The starting design is a nanobody directed at ferredoxin-1 from Cyanobacteriota.

Target sequence: MTVYQVRLINEAQGLDCTIPVPDDQYILDIAKDNGIRLPSGCEQGDCSVCVAKLLNGQVDQREQKFLRPAEIALGYTVTCVAYPRSDCTLYTHQEQVLYQSSLYHQPNSD

Starting nanobody: QVQLQESGGGLVQAGGSLRLSCAASGRSFYISFAGWYRQAPGKERELVATINVQGITAYADSVRGRFTIARDNAKNTVYLQMNSLNPEDTAVYYCNADIFEEERLTLEDYWGQGTQVTVSS

Predicted complex (target, then binder):
């Protein structure tokens, strides 16, 4: 088991902290264990409540069931089922941003 | 602070190839994702290709198999290789990047000025 340093950032939330996350633990779970309040919902990879954006590093979210491939390619990460695979940095509280980007087939906006 | 510079557009005959480049410059930043959008006259801007920091890509159906996006993190540059071009690919191509600026702790969306690609038949 390797322990990675996971930095969690959201300027508007006043969040910039780094936590040690083992590579066999979910990032959201360890954040909660460290007293960091992150959005959580289903905690089974089926919803968007816990979504963050990966700024640097590698994660493994093979269990996630909500994001489409295009959203993964935009860096979205379902933290409730994401393992770190390197030291990494995540921008948290990205659910609202996700809905804007995940609707690129949406009707014309005037 | 951070600036995106596109290059590589131009006029090409159908069946030809072009390579677009988008270089980011600035101080203390990370590129979370980068991609290319395009806008033809009278149409809405549409996603062409994206790539994230892990190297995971996505493509519009209309370009899959013909276009390849890649990033070179050492140079902070994103490339779009466009092969087998046809006249329907004619558009202004925009580089787009979601950039985290360390000094401000902000994650913001940046756009290039656009580069024209014209494919003649």

Residues are numbered sequentially along each chain, not by an antibody scheme. All structures are computed, and each change in binding is a prediction model's judgment of the interface, not a measurement.

The nanobody's CDR1 lies against target K53 to N56 and L74. CDR2 reaches from target L54 and Q58 to the helix bearing I72 and A73. CDR3 sets F100 and L107 against target L55 and Y91, with salt bridges from D98 to target K53 and from E102 to target R7. Each round mutates the incumbent, the best design so far.

## Round 1

What do D98H and T106I do together? The modelled interaction gets weaker, so the starting design stays.

D98's salt bridge to target K53 becomes a hydrogen bond, and position 106 loses its faint touch on target Y91. Binder S32 also loses its hold on target K53 and the L54 backbone, while binder T50 leaves target L74. The cost may lie in this wider loosening, and neither mutation can be singled out.

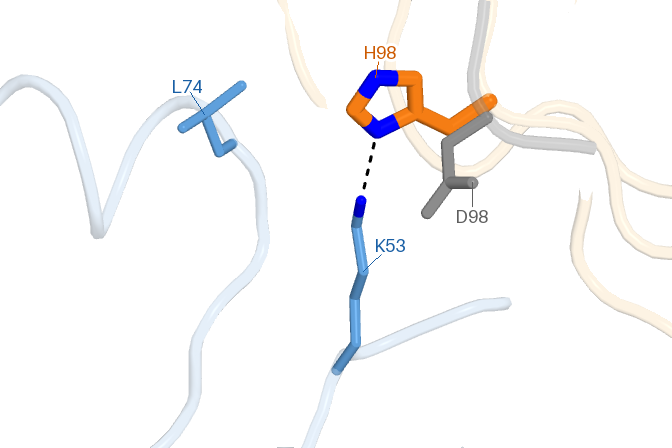
D98H beside target K53 and L74, with the old side chain gray, the new one orange and target residues blue. In every panel, a dashed line is a polar contact in that particular model; the description keeps to bonds found in a majority of the models.

## Round 2

How does the design fare with S32L and V53W? It is far less likely to bind, by the model.

S32 sits against target K53 and L55 and hydrogen-bonds to the L54 backbone, while V53 rests on target L54 to N56. The variant cannot be placed reliably, plausibly because larger side chains crowd this close approach.

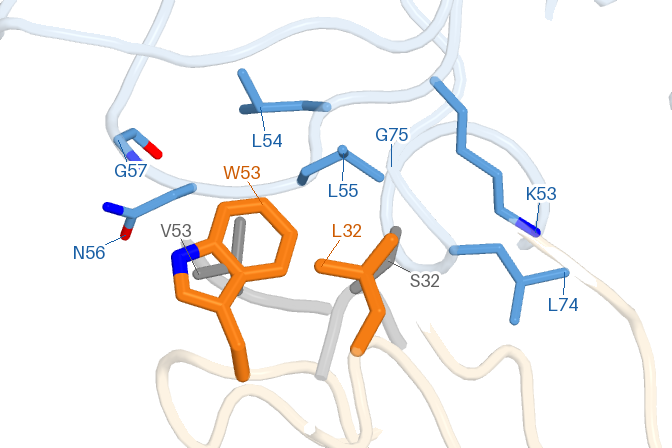
S32L and V53W by target K53, L54, L55 and N56.

## Round 3

What follows from F33L, Q54M and D98G? They are predicted to destabilize the complex greatly.

No dependable structure emerges. The mutations remove an aromatic ring from target L74, an amide from beside target Q58 and V59, and the charge paired with target K53. Any of these could contribute.

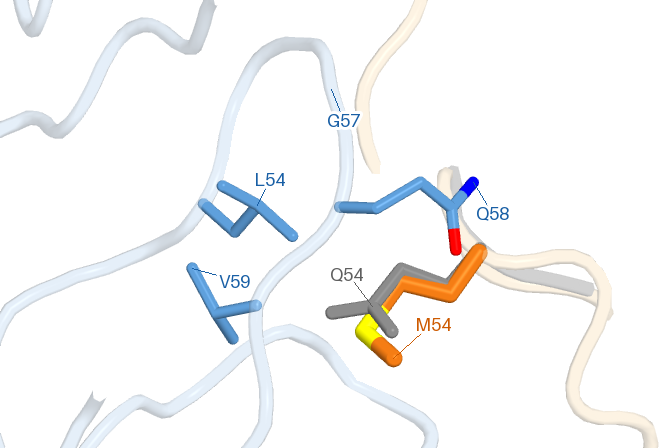
Q54M near target L54, Q58 and V59.

## Round 4

What if two aspartates become amides, in D98Q and D109Q? A much weaker binder is expected.

Q98 hydrogen-bonds to target K53 in place of the salt bridge, and position 109, previously free, grazes target P107. Binder S32 slips off target K53, and binder A58 off target A70, so the damage may extend beyond the lost charges.

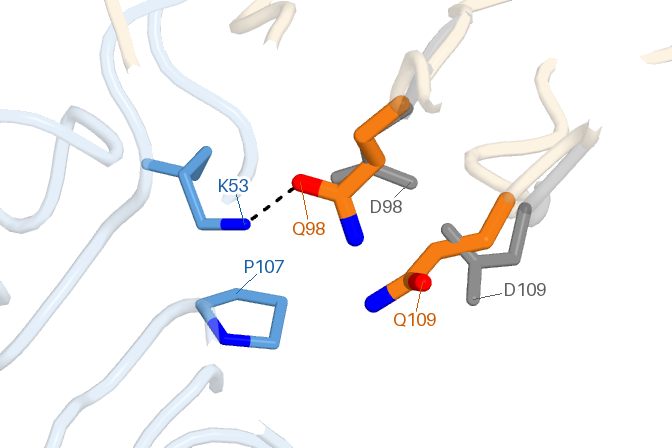
D98Q and D109Q with target K53 and P107.

## Round 5

How does G55D combine with T106I? The modelled interaction gets stronger, and this variant becomes the incumbent.

Position 55 has no steady target contact before or after, and position 106 only brushes target Y91 either way. The contacts do not explain the gain, though T106I is evidently tolerable in this company.

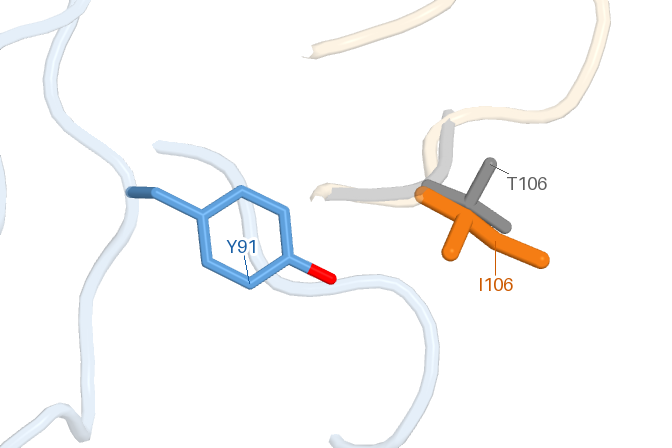
T106I beside target Y91.

## Round 6

What is the effect of N52L with E102W? By the model, binding becomes far less likely.

N52 hydrogen-bonds to the backbone of target I72 and lies against A73, while E102 pairs with target R7. Leucine has no polar side-chain group and tryptophan no charge, which may be why the variant finds no convincing placement.

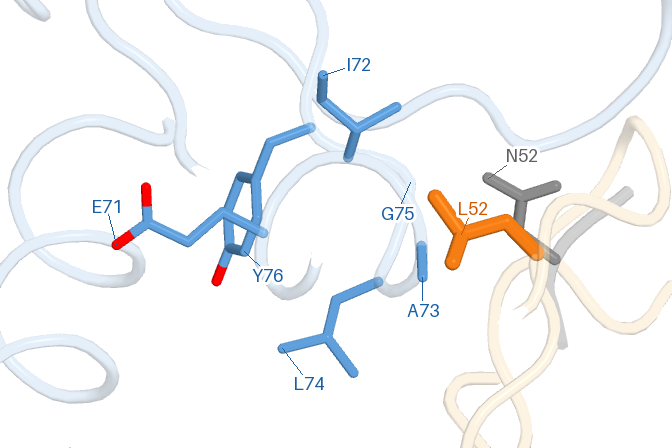
N52L, laid onto the earlier pose, near target I72, A73 and L74.

## Round 7

Where do I51M and N52Q lead? The variant is expected to be a much weaker binder.

Position 51 still only skims target A73. Q52 contacts target A73 and G75 and makes a backbone hydrogen bond with A73, but the bond to I72 goes, as does binder S32's bond to target L54. The extra methylene may carry the amide past its partner.

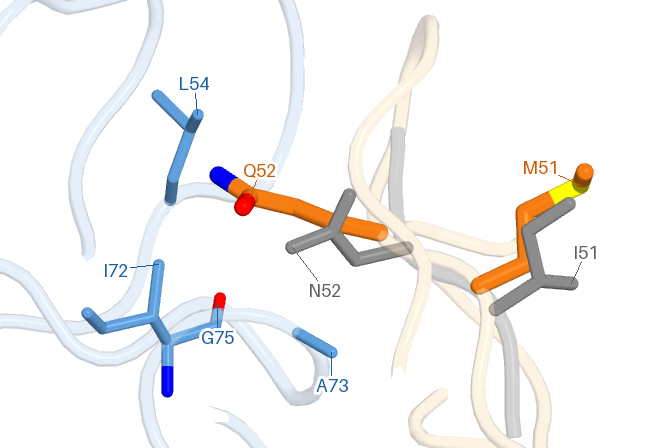
N52Q and I51M by target I72, A73 and G75.

## Round 8

What happens with F33Y and Q54H? The modelled interaction weakens sharply.

In the incumbent, F33 leans on target L74, and Q54 lies along target L54 and Q58 while bonding to the V59 backbone. A rigid histidine ring may not reproduce glutamine's reach, but with no trustworthy structure, this round cannot separate the two mutations.

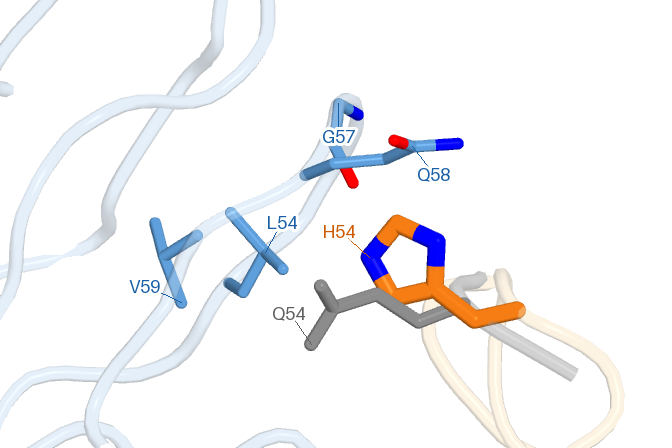
Q54H near target L54, Q58 and V59.

## Round 9

How does the complex respond to Y30F, I51F and L107I? It is predicted to be strongly destabilized.

Y30 rests on target L55 and N56, whereas F30 hardly reaches L55. I107 keeps target L55 and Y91 but loses K53, perhaps because it branches closer to the backbone. Position 51 remains marginal, and binder S32 again loses its hydrogen bond.

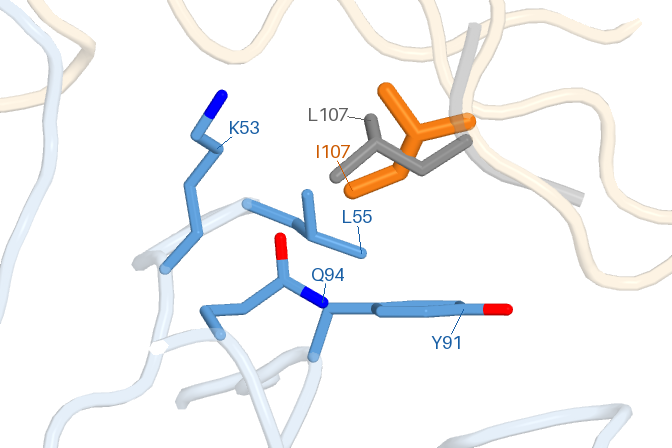
L107I among target K53, L55 and Y91.

## Round 10

What comes of Y30L with F33Y? The design is more likely to bind, by the model, and both mutations carry forward.

L30 keeps target L55 while releasing N56, Y33 still covers target L74, and binder L105 gains target I9. That added nonpolar contact may help, although it also appears in losing rounds 7 and 9. Since F33Y is tolerated here, Q54H becomes the likelier culprit in round 8.

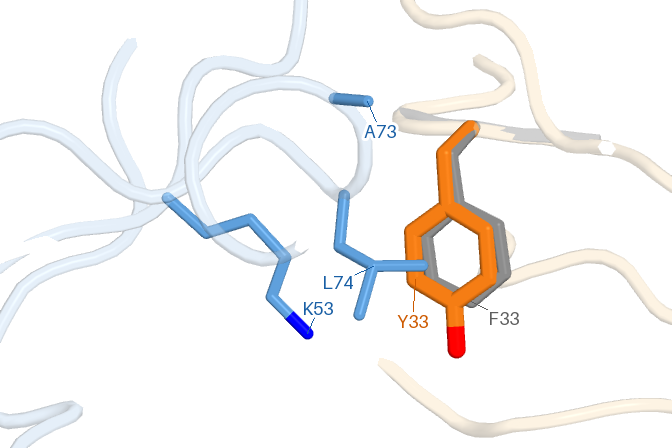
F33Y beside target K53, A73 and L74.

## Round 11

What do S32T, I106L and L107M bring? The modelled interaction gets much weaker.

Positions 106 and 107 keep their partners: target E11 for the first, and target K53, L55 and Y91 for the second. T32 retains target L55 but loses K53 and the bond to the L54 backbone. This suggests that even one added methyl group fits poorly at position 32.

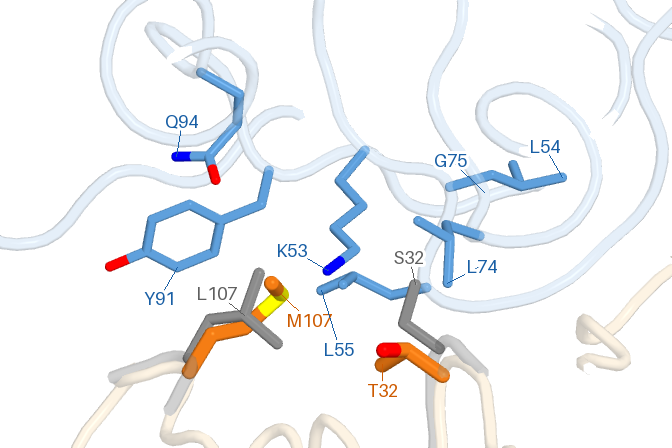
L107M and S32T with target K53, L54, L55 and Y91.

## Round 12

How do Y33S, D98H and E108Y play out? They are predicted to stabilize the complex, giving a new incumbent.

S33 stays against target L74 and adds a hydrogen bond to its backbone. H98 trades the salt bridge to target K53 for a hydrogen bond plus packing, while position 108 has no lasting contact either way. Binder N52 also regains a backbone hydrogen bond with target A73. D98H belongs to a losing pair in round 1, so context seems to matter, and the smaller residue at 33 may let the surfaces settle closer.

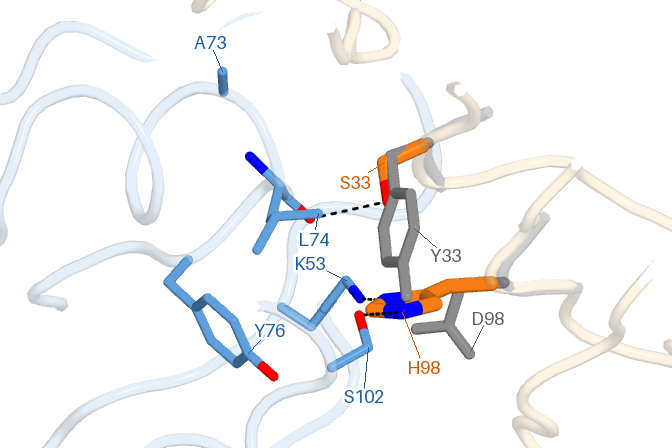
Y33S and D98H by target K53, A73 and L74.

## Round 13

What results from S32W and V53L? The model makes this variant far less likely to bind.

It yields no reliable arrangement. Both original residues press against the target stretch around L54 and L55, and, as in round 2, added bulk probably prevents that fit.

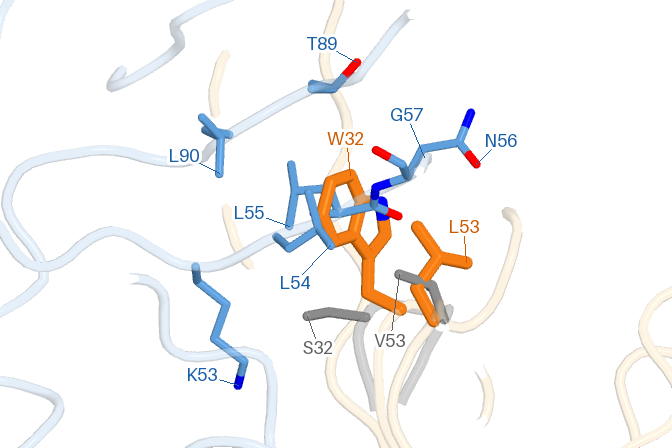
S32W and V53L, laid onto the earlier pose, by target K53 to N56.

## Round 14

How does the design take I31V and Q54I? It is expected to bind much more weakly.

I31 scarcely meets target L55, whereas Q54 hydrogen-bonds to the backbone of target V59. Losing the glutamine therefore seems the likelier cause, though the variant's placement is too uncertain to check.

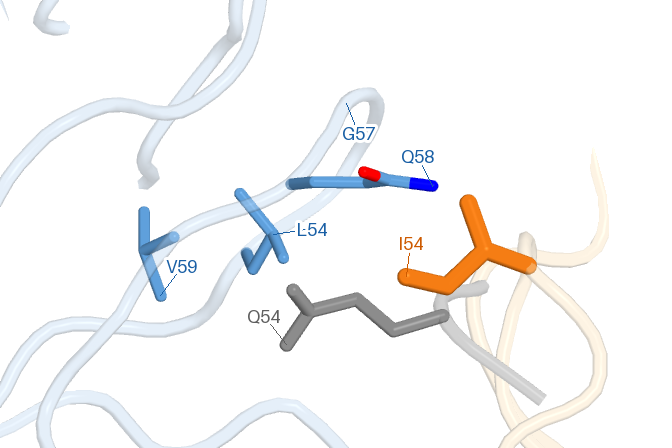
Q54I near target L54, Q58 and V59.

## Round 15

What about S32R with F100Y? A large destabilization of the complex is predicted.

Arginine puts a long, positive side chain where serine nestles against target K53. Tyrosine adds a hydroxyl to a ring lying on the largely nonpolar target I9, L55 and Y91. Either could interfere, and there is no credible structure to decide between them.

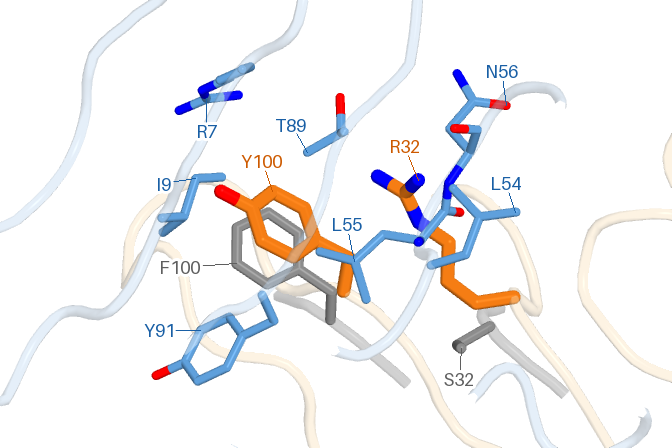
S32R and F100Y, laid onto the earlier pose, near target I9, L54, L55 and Y91.

## Round 16

What if two asparagines become tyrosines, in N52Y and N96Y? The modelled interaction becomes far weaker.

Y52 still meets target A73 but loses the hydrogen bonds to I72 and A73, while position 96 stays out of steady contact. The nanobody shifts, and its S32 and S33 lose their bonds to target L54 and L74. New CDR1 contacts with target L55, N56 and T89 apparently do not compensate.

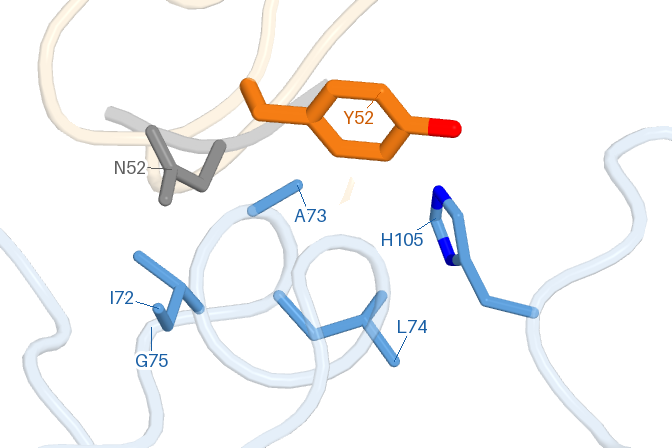
N52Y beside target I72, A73 and L74.

## Round 17

How do S32Y and Q54W affect the design? They make it much less likely to bind, by the model.

Y32 keeps a bond to the backbone of target L54 but leaves K53. W54 gives up target L54, Q58 and V59 for N56. The nanobody moves, and its N52 loses both hydrogen bonds to the target helix, suggesting that the large rings fit only at the expense of contacts elsewhere.

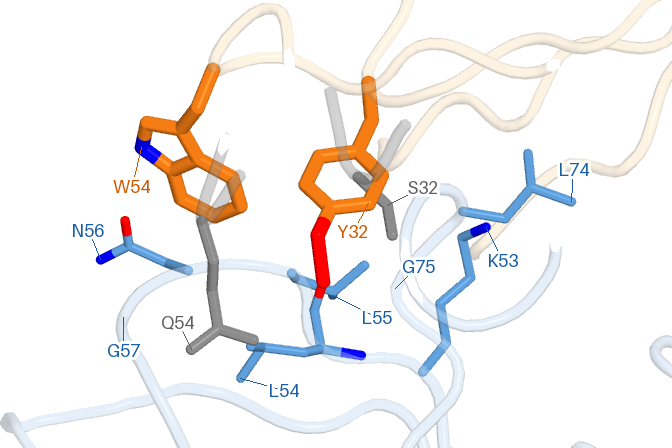
S32Y and Q54W with target K53, L54, L55 and N56.

## Round 18

What do V53Q and Q54Y do to the complex? They are predicted to destabilize it severely.

Q53 and Y54 hydrogen-bond to the backbones of target L55 and G57, respectively. However, valine's packing and the bond to target V59 disappear, and binder S32 loses its grip on target K53 to L55. The new hydrogen bonds seem a poor exchange for the original close fit.

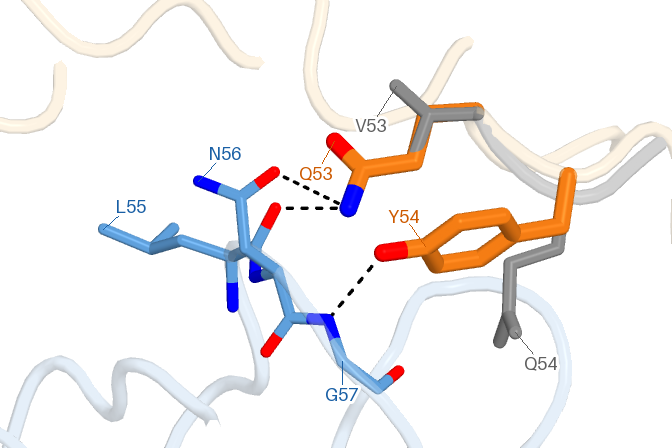
Q54Y and V53Q by target L55, N56 and G57, with the old binder laid onto the new pose.

## Round 19

What is the outcome of N52D, I56M and I106L? The result is expected to be a far weaker binder, so the incumbent stays.

The variant has no well-defined placement. Aspartate lacks the amide donor that N52 presumably offers the backbone of target I72, and methionine may fit target I72 and A73 less snugly than I56 does. I106 has little contact to lose, only grazing target Y91.

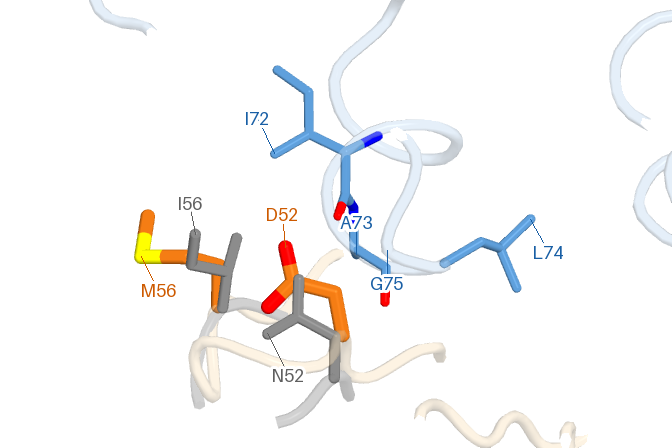
N52D and I56M, laid onto the earlier pose, near target I72 and A73.

## What this target wants

The best design comes from round 12 and is expected to be a far stronger binder than the start, with a confidently modelled interface. Relative to the start, it carries Y30L, F33S, G55D, D98H, T106I and E108Y.

Final nanobody: QVQLQESGGGLVQAGGSLRLSCAASGRSFLISSAGWYRQAPGKERELVATINVQDITAYADSVRGRFTIARDNAKNTVYLQMNSLNPEDTAVYYCNAHIFEEERLILYDYWGQGTQVTVSS

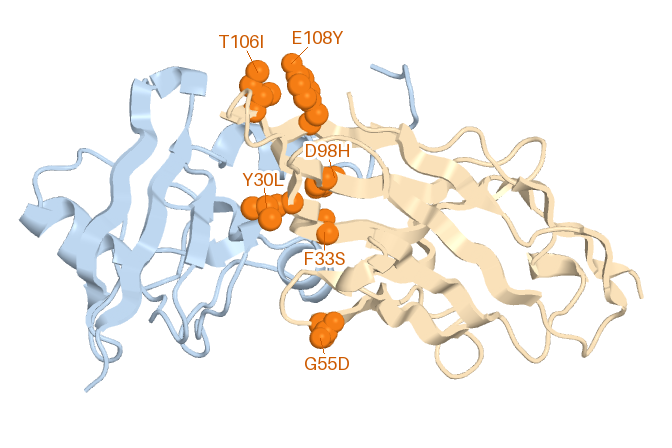
The final complex, with the target pale blue, the binder pale orange and side chains that differ from the start as orange spheres.

The predictions favor a binder that meets the target's exposed backbone with closely sized polar side chains: S32 for target L54, S33 for target L74, N52 for target I72, and Q54 for target V59. Around these, they favor nonpolar packing, with V53 on target L54 to N56, I56 on the target helix, and F100 and L107 on target L55 and Y91. Target K53 can be served by histidine at 98 without a salt bridge, at least alongside S33 and Y108.

Binder positions 30, 33, 55, 106 and 108 accept some change. What the predictions disfavor is added bulk at 32 or 53 and replacement of N52 or Q54: every variant with such a change fares far worse, even with the conservative S32T or N52Q. Because mutations always come in groups, these preferences for single positions remain inferences.